The site on this target, an HK97 gp10 family phage protein from a Candidatus Melainabacteria bacterium, poses a problem of mixed chemistry. Its helices present a patch of nonpolar side chains bordered by charged and polar ones, so a binder has to cover the greasy surface without leaving a charge buried and unpaired. All structures and binding effects described here are computed predictions, not measurements.

Target sequence: MTDDFEQALAFETLAASLKMDQKAAADMVEQLARMLNSCLPDSVEIKRGGNIFSKEKPVEQMTIKFDDSHYQIVKVSNGRYSAKHLKMVRGVALKTTEMPFDKCFNEIVENLAKMAENNAAARMALNKFVLG

Starting binder sequence: SRRERLKRRTIAIIREAIRIPEDPEFKAVLRQFLRQVEEGDYSEEELEQLLQKAKFLLFLVKAMARRYARRTGRRRRGNQ

A model of the two together, with the target as the first chain:
Amino acid sequence: MTDDFEQALAFETLAASLKMDQKAAADMVEQLARMLNSCLPDSVEIKRGGNIFSKEKPVEQMTIKFDDSHYQIVKVSNGRYSAKHLKMVRGVALKTTEMPFDKCFNEIVENLAKMAENNAAARMALNKFVLG
Amino acid sequence: SRRERLKRRTIAIIREAIRIPEDPEFKAVLRQFLRQVEEGDYSEEELEQLLQKAKFLLFLVKAMARRYARRTGRRRRGNQ
């Protein structure tokens, strides 16, 4: 009977447990960075952590520059990322909007899909990423 | 073994991803990737990386399919 509140709290705990999928989020960001470097090398800036002795160099910050929309993904902690969209007008950020990481990730991927549909060079770069 | 489980899981995900795109050229690229994974001899670490790549590709092809469905829906109304 009162279990409805405990079930709601269990859903919140499941949502908190999705934070415990930290490796999955980091892995997806790494694959996105690799794909962006293959498809948009001149329009992506990637900063990686770790020192010269570190085995792993995780993505700490990534900026993706589509014409009038820039996206920025910043590592907050292991497997947690913040995201921003910047509305660009004539090279100036007119509006900066924080957004959920999942939405940002989806929008970047949708833009890449659109480019691959309309640009043979982008499509060939995507194919090379798939096979490489 | 863990290597066998990783390989089977990676193959399953790639096969799912192959079914989604409409573009036969991109399907062929994904089939070539599948063949690389099926025929290659990979360490556990390499298979983990291939698994993550396969998961990302499945996500990507689903995004491509959503775009295609929106565009085809408009064209299907005017075609046939």
């Amino acid at each position: 009977m009162t279990d409805d509140f405990e079930q709601a709290l269990a859903f919140e705990t499941l949502a908190a447990s999705l934070k415990m999928d930290q490796k999955a989020a980091a892995d997806m960001v790494e694959q996105l960075a690799r794909m962006l470097n293959s498809c948009l090398p001149d329009s992506v800036e990637i900063k990686r952590g770790g020192n010269i002795f570190s085995k792993e160099k995780p993505v700490e910050q990534m900026t993706i520059k589509f014409d009038d929309s820039h996206y920025q993904i910043v590592k907050v902690s292991n497997g947690r990322y913040s995201a921003k969209h910047l509305k660009m007008v004539r090279g100036v950020a007119l509006k900066t909007t924080e957004m959920p990481f999942d939405k940002c990730f989806n929008e970047i991927v949708e833009n890449l899909a659109k480019m691959a549909e309309n640009n043979a060079a982008a499509r060939m770069a995507l194919n090379k990423f798939v096979l490489g | 073994s863990r290597r066998e489980r990783l390989k089977r899981r990676t193959i399953a995900i790639i096969r799912e991803a192959i079914r989604i795109p409409e573009d036969p050229e991109f399907k062929a690229v994904l089939r070539q990737f599948l063949r690389q994974v099926e025929e290659g001899d990979y360490s556990e670490e390499e298979l983990e990386q291939l698994l993550q790549k396969a998961k990302f590709l499945l996500f990507l092809v689903k995004a491509m399919a959503r775009r295609y469905a929106r565009r085809t829906g408009r064209r299907r109304r005017g075609n046939q």

The binder is an 80-residue miniprotein that meets the target with its second and third helices. Each round makes swaps in the best design so far, the incumbent, and is judged against it.

## Round 1: F56S/R67W

Binder Phe56 sits among the target's Met28, Gln31, Leu32, Met35, Phe105 and Phe129, while binder Arg67 forms a salt bridge with target Glu117. The predicted effect is strongly negative, and no reliable complex emerges. Serine probably leaves the nonpolar pocket empty, and tryptophan cannot pair with an acid, so either swap could be responsible.

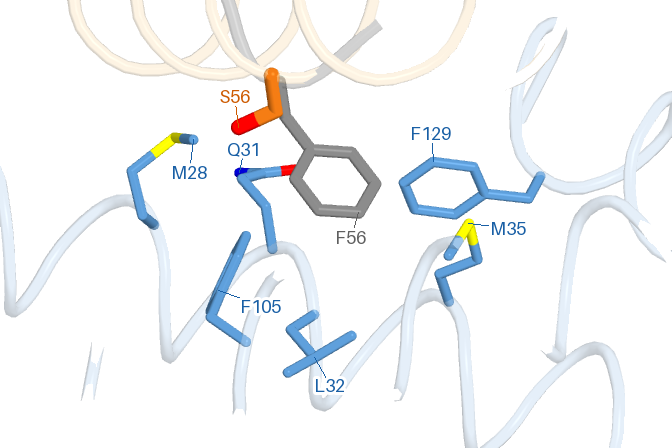
F56S overlaid on the earlier pose near Met28, Leu32, Met35 and Phe105, with the old side chain gray, the new one orange and target residues blue. Only one of the repeated predictions is pictured each time, with dashes for its possible hydrogen bonds; the description keeps to bonds found in a majority of the models.

## Round 2: Q36H/K53R

Both old residues hydrogen-bond to the target's backbone, Gln36 at Leu131 and Lys53 at Phe129 and Val130. The pair has a large negative predicted effect. His36 finds no lasting partner, Arg53 shifts to target Gly132, and binder Phe33 leaves target Val130. Arginine keeps the charge, so the geometry of these bonds may be what matters.

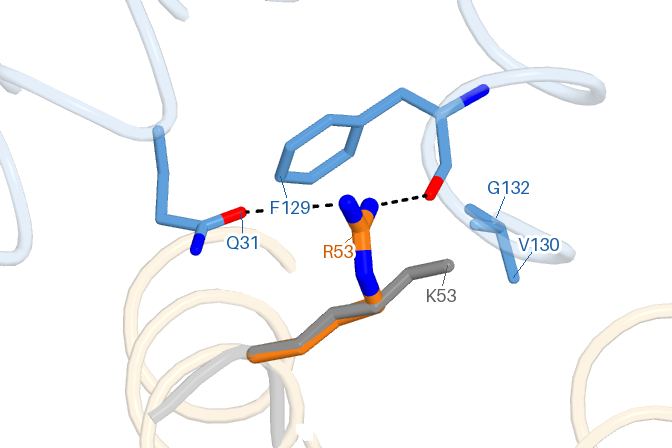
K53R by target Phe129, Val130 and Gly132, with the old binder overlaid on the new pose.

## Round 3: F33I/R71H

Binder Phe33 rests against target Val130, and binder Arg71 pairs with target Glu117. The predicted effect is sharply negative, leaving the binder's placement uncertain. Isoleucine lacks the ring's broad face, and histidine is shorter than arginine and mostly uncharged; both are plausible losses.

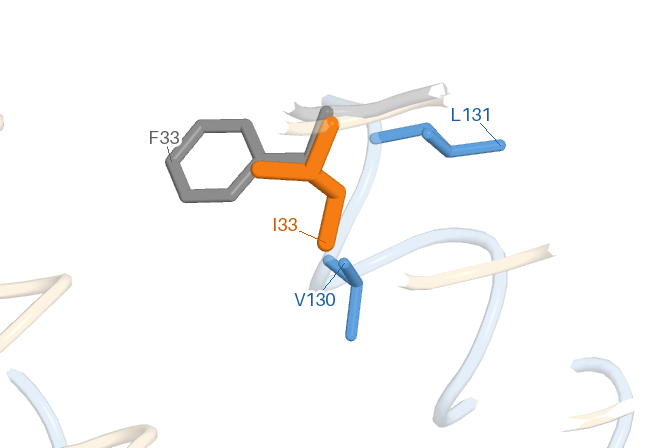
F33I overlaid on the earlier pose beside target Val130 and Leu131.

## Round 4: E48S/F56M

Binder Glu48 has no regular partner on the target, whereas Phe56 occupies the pocket around target Leu32, Met35 and Phe105. Here the predicted effect is positive, and this design becomes the incumbent.

Met56 keeps the target's Gln31, Leu32, Met35 and Phe105 but lets go of Met28 and Phe129. Binder Gln52 now reaches target Gln31, and binder Leu60 reaches target Ala113. A flexible nonpolar chain may let the helix settle better than a rigid ring does. Ser48 makes no persistent contact, though removing an acid could also help.

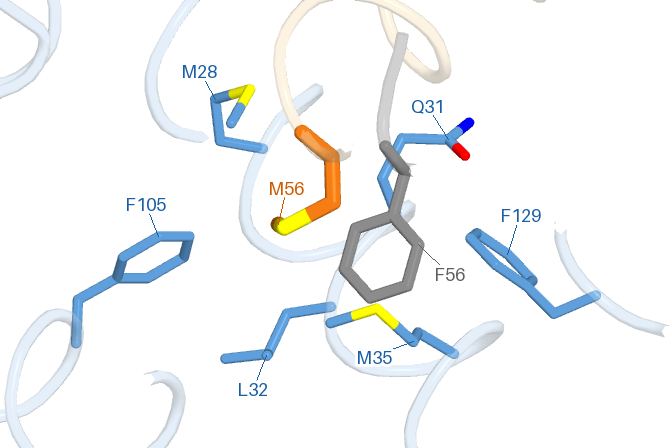
F56M among target Met28, Gln31, Leu32, Met35, Phe105 and Phe129.

## Round 5: L60F/N79I

Binder Leu60 lies against the target's Val109, Ala113 and Leu126; Asn79 is outside the interface. The predicted effect is neutral, so the incumbent stays. Phe60 adds target Met35 and Leu112, and Ile79 remains uninvolved. There seems to be room for a ring, but touching more residues brings no evident gain.

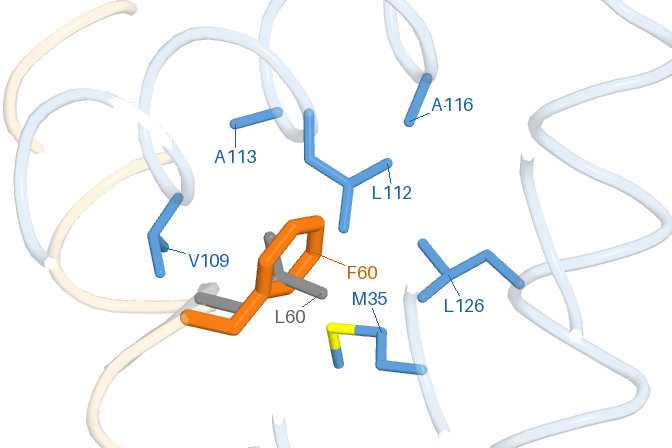
L60F with target Met35, Val109, Leu112, Ala113 and Leu126.

## Round 6: I13F/M56K

Ile13, in the binder's first helix, has no regular target contact, while Met56 fills the pocket at target Leu32, Met35 and Phe105. The predicted effect is heavily negative, with no dependable binding arrangement. Lysine resembles methionine in shape, but burying its charge among nonpolar groups is the likely cost. A contribution from Phe13 cannot be excluded.

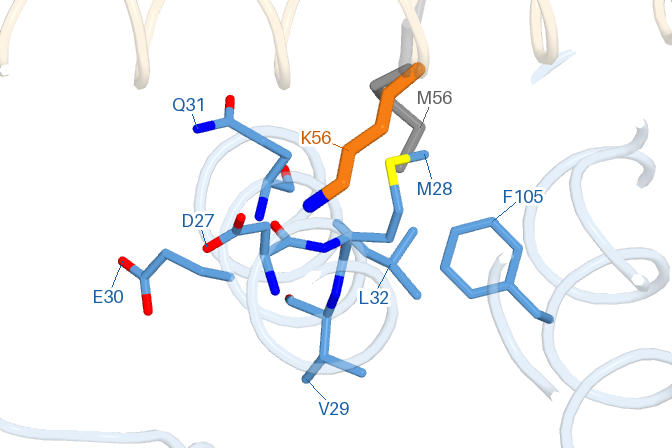
M56K overlaid on the earlier pose near target Met28, Gln31, Leu32 and Phe105.

## Round 7: I13Y/F33W

Binder Ile13 again starts without a partner, and Phe33 covers target Val130. These swaps are neutral in predicted effect and are not kept. Trp33 still covers Val130, and Tyr13 grazes target Leu9 and Thr13. Binder Arg67 gains a salt bridge to target Glu110, while binder Gln36 loses its backbone hydrogen bond. One aromatic ring apparently can stand in for another at position 33.

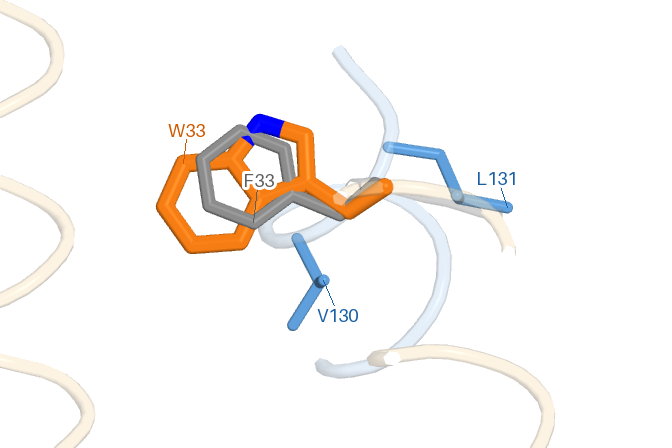
F33W next to target Val130 and Leu131.

## Round 8: L30V/L60M

Binder Leu30 only brushes target Val130, and Leu60 meets target Val109, Ala113 and Leu126. The predicted effect is negative by a wide margin.

Val30 loses touch with the target. Met60 reaches the same residues that Phe60 did, so its contacts do not explain the result. Elsewhere, binder Phe26, Leu57 and Phe59 come away from target Val130, Phe129 and Phe105, respectively. Shortening Leu30 may disturb the binder's own packing, but the swaps cannot be separated.

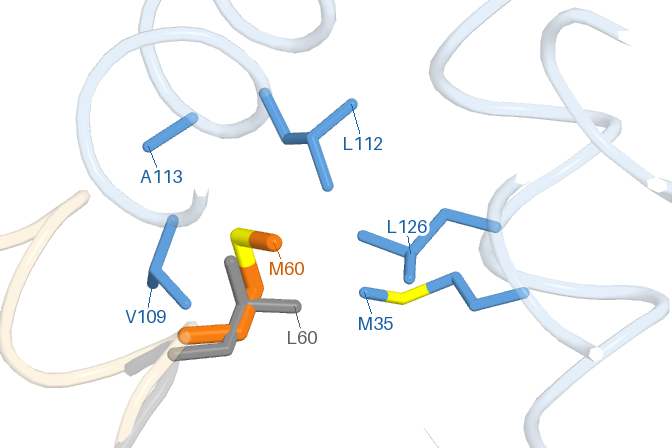
L60M among target Met35, Val109, Leu112, Ala113 and Leu126.

## Round 9: K55F/M64F

Both old residues make only light contact, Lys55 with target Met28 and Met64 with target Ala113, Ala116, Glu117 and Leu126. A strongly negative predicted effect follows, and the complex is poorly defined. Light contact need not mean spare room, and either rigid ring may crowd the interface.

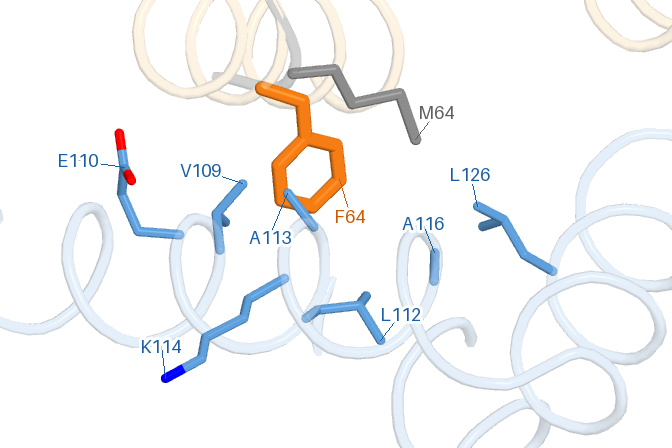
M64F overlaid on the earlier pose near target Ala113, Ala116 and Leu126.

## Round 10: F33L/Q52K

Binder Phe33 contacts target Val130, and Gln52 lies along target Asp27 and Gln31. The predicted effect is very negative, and the binder finds no trustworthy position. Leucine, like isoleucine, may be too small a substitute for the ring. Lys52 might have been expected to pair with Asp27, but nothing here shows a benefit.

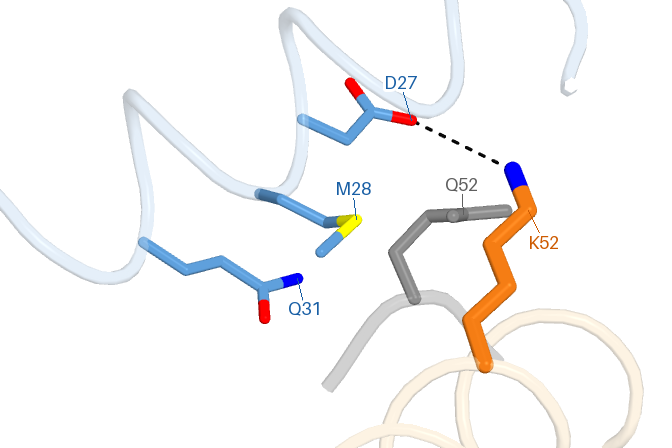
Q52K beside target Asp27, Met28 and Gln31.

## Round 11: V29I/A63R

Binder Val29 nestles against the target's Asn127, Val130 and Leu131, while Ala63 skims Val109, Glu110 and Ala113. Together the swaps have a large negative predicted effect, without a credible bound structure. Both add bulk. Arginine may simply not fit where the helices run close, despite the nearby acid.

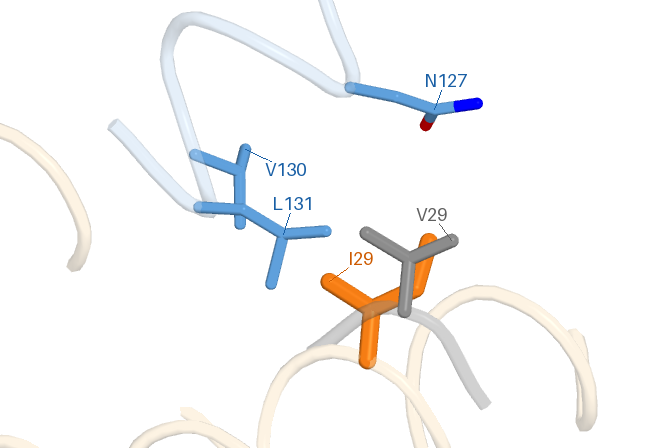
V29I against target Asn127, Val130 and Leu131.

## Round 12: R19Q/R67I

Binder Arg19 has no consistent target partner. Arg67 stretches across target Ala113 and Lys114 and forms a salt bridge with Glu117. The predicted effect is severely negative, with no well-defined complex. As in round 1, a nonpolar residue at 67 gives up the charge pair, a likely cause, although neither round tests it alone.

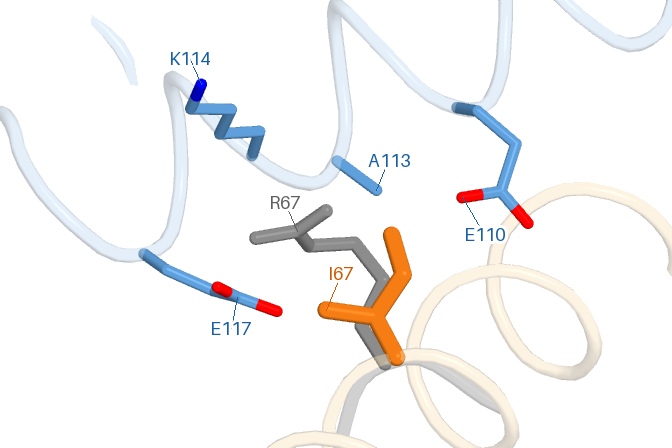
R67I overlaid on the earlier pose near target Glu110, Ala113, Lys114 and Glu117.

## Round 13: K55I/L57P

Binder Lys55 grazes target Met28, and Leu57 leans on target Phe129 and Val130. For this pair the predicted effect is strongly negative, and the binder cannot be placed with confidence. Proline is the main suspect: it lacks the backbone amide hydrogen that a helix needs, and it falls in the middle of the binding face.

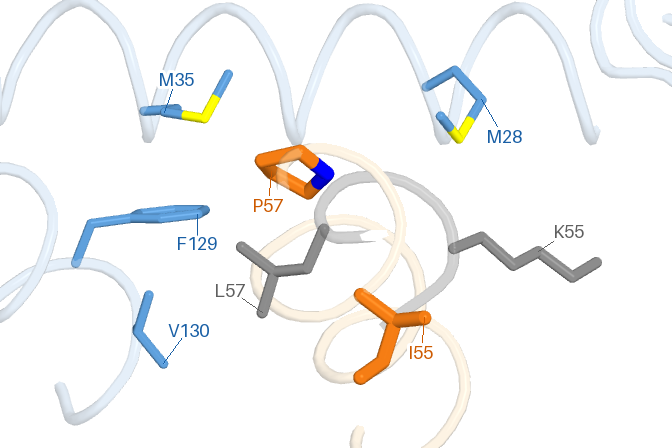
L57P and K55I overlaid on the earlier pose with target Met28, Met35, Phe129 and Val130.

## Round 14: E16F/F33Q

Binder Glu16 makes no lasting target contact, while Phe33 shields target Val130. The predicted effect is markedly negative, again without a reliable complex. Polar glutamine is probably a poor cover for valine. Every nonaromatic residue tried at 33 has fared badly, though always alongside another swap.

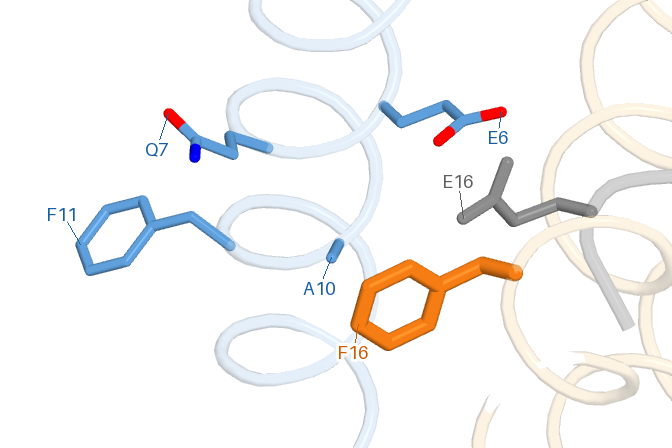
E16F with target Glu6, Gln7, Ala10 and Phe11.

## Round 15: Q52A/F59V

Binder Gln52 touches target Asp27 and Gln31, and Phe59 spreads over target Leu14, Phe105, Asn106 and Val109. The predicted effect is positive, making this the new incumbent.

Ala52 sits against target Asp27 and Met28, and Val59 keeps only Val109. Binder Ser48 now hydrogen-bonds to Asp27, and binder Glu45 forms a salt bridge with target Lys23, though it also approaches the like charge of Asp27. Binder Leu57 releases target Phe129. The smaller side chains may let the start of the third helix draw closer, but the credit belongs to the pair.

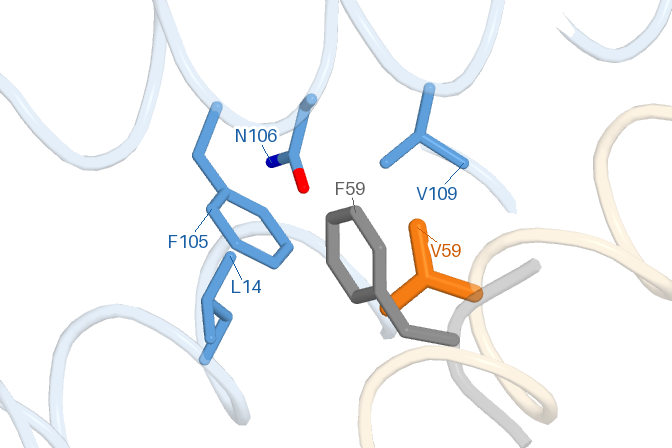
F59V with target Leu14, Phe105, Asn106 and Val109.

## Round 16: Q49D/M56F

Binder Gln49 hydrogen-bonds to target Asp27 and Gln31. Met56 touches the target's Gln31, Leu32, Met35, Phe105 and, in this incumbent, Phe129. The predicted effect is negative.

Asp49 keeps the bond to Gln31 and pairs with target Arg34, while Phe56 adds target Met28. However, the Glu45 salt bridge and the Ser48 hydrogen bond both disappear. The ring may shift the helix, or Asp49 may be repelled by target Asp27.

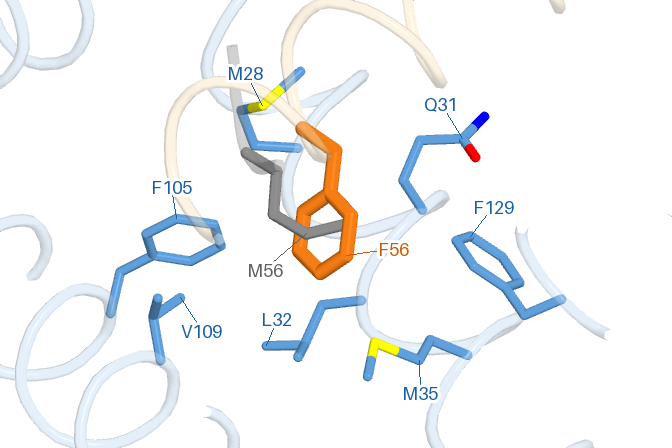
M56F among target Met28, Gln31, Leu32, Met35, Phe105 and Phe129.

## Round 17: Q32E/M56F

Binder Gln32 rests on target Leu131, and Met56 holds the pocket around target Met35 and Phe105. This combination has a negative predicted effect. Glu32 keeps its contact and Phe56 reaches target Met28, but binder Glu45 loses target Lys23 and binder Gln36 loses its backbone bond. The repeated loss of the salt bridge casts suspicion on the ring.

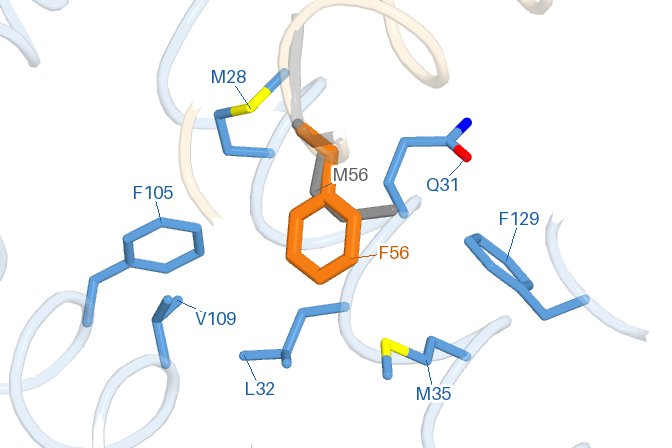
M56F near target Leu32, Met35 and Phe105, with the old binder overlaid on the new pose.

## Round 18: F33W/E38R

Binder Phe33 lies on target Val130, while Glu38 has no regular target partner. The predicted effect is neutral, and the incumbent stands. Trp33 keeps Val130 and Arg38 stays out of the interface. As in round 7, Gln36 loses its hydrogen bond with no net penalty, suggesting that the bond is dispensable or that tryptophan compensates.

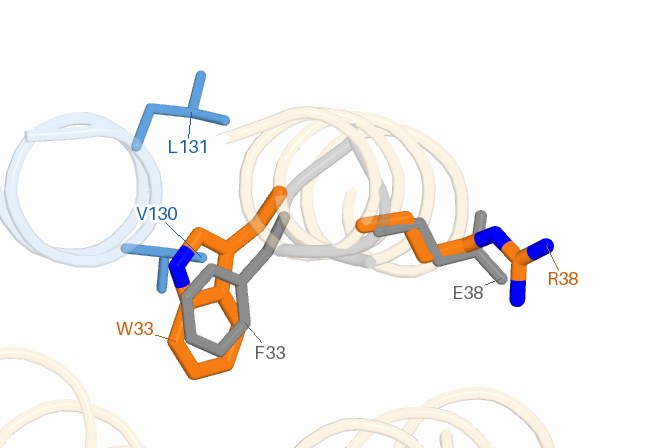
F33W and E38R, shown with target Val130 and Leu131.

## Round 19: F26L/M56F

Binder Phe26 covers target Leu126 and Val130, and Met56 occupies its pocket by target Leu32 and Met35. The predicted effect comes out negative. Leu26 gives up both contacts and merely brushes target Arg123. Phe56 adds target Met28, and the polar links from binder Glu45 and Ser48 vanish. Three different companion swaps now give the same outcome with Phe56, which points to methionine as the better fit.

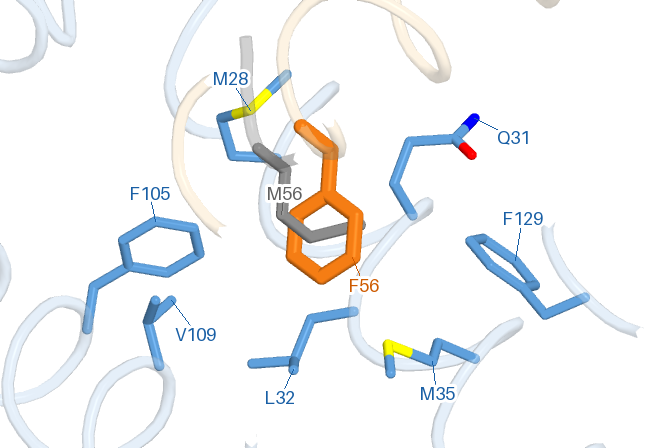
M56F surrounded by target Met28, Leu32, Met35, Phe105 and Phe129.

## What the target asks of a binder

The best design comes from round 15 and carries E48S/Q52A/F56M/F59V. It is predicted to bind better than the starting design, with a confidently modelled interface.

Final binder sequence: SRRERLKRRTIAIIREAIRIPEDPEFKAVLRQFLRQVEEGDYSEEELSQLLAKAKMLLVLVKAMARRYARRTGRRRRGNQ

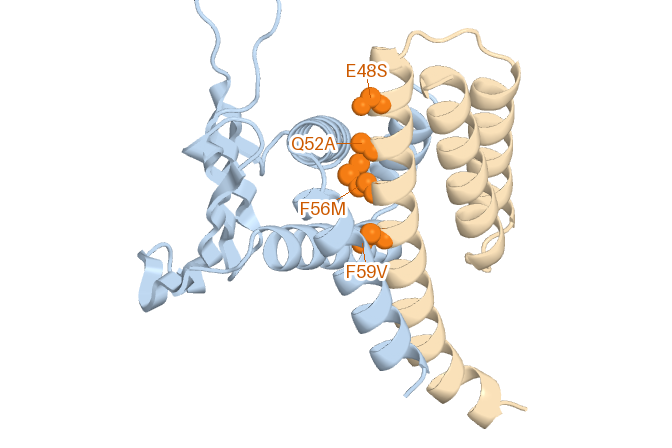
The whole final complex, with the target pale blue, the binder pale orange and the side chains that differ from the start as orange spheres.

Because the swaps came in pairs, lessons about single positions remain inferences. At the center, the predictions favor a flexible nonpolar side chain at binder position 56, with methionine ahead of phenylalanine in the pocket of target Leu32, Met35 and Phe105. Leucine or phenylalanine at 60 suits target Val109, Ala113 and Leu126, and the smaller Ala52 and Val59 are favored together. Around target Val130, they favor an aromatic ring at binder position 33, supported by Phe26, Val29 and Leu57, with Lys53 bonding to the target's backbone.

At the borders, the favored design matches polar groups. Binder Arg66 and Arg70 pair with target Glu110, and binder Arg67 and Arg71 with target Glu117. At the other end, binder Glu45 meets target Lys23, while Ser48 and Gln49 hydrogen-bond to target Asp27.

The predictions argue against serine or lysine at binder position 56, nonaromatic residues at 33, removing the positive charge at 67 or 71, added bulk at 63 or 64, and proline within the binding helix. They favor a close nonpolar fit with matched polar edges over simply touching more of the target.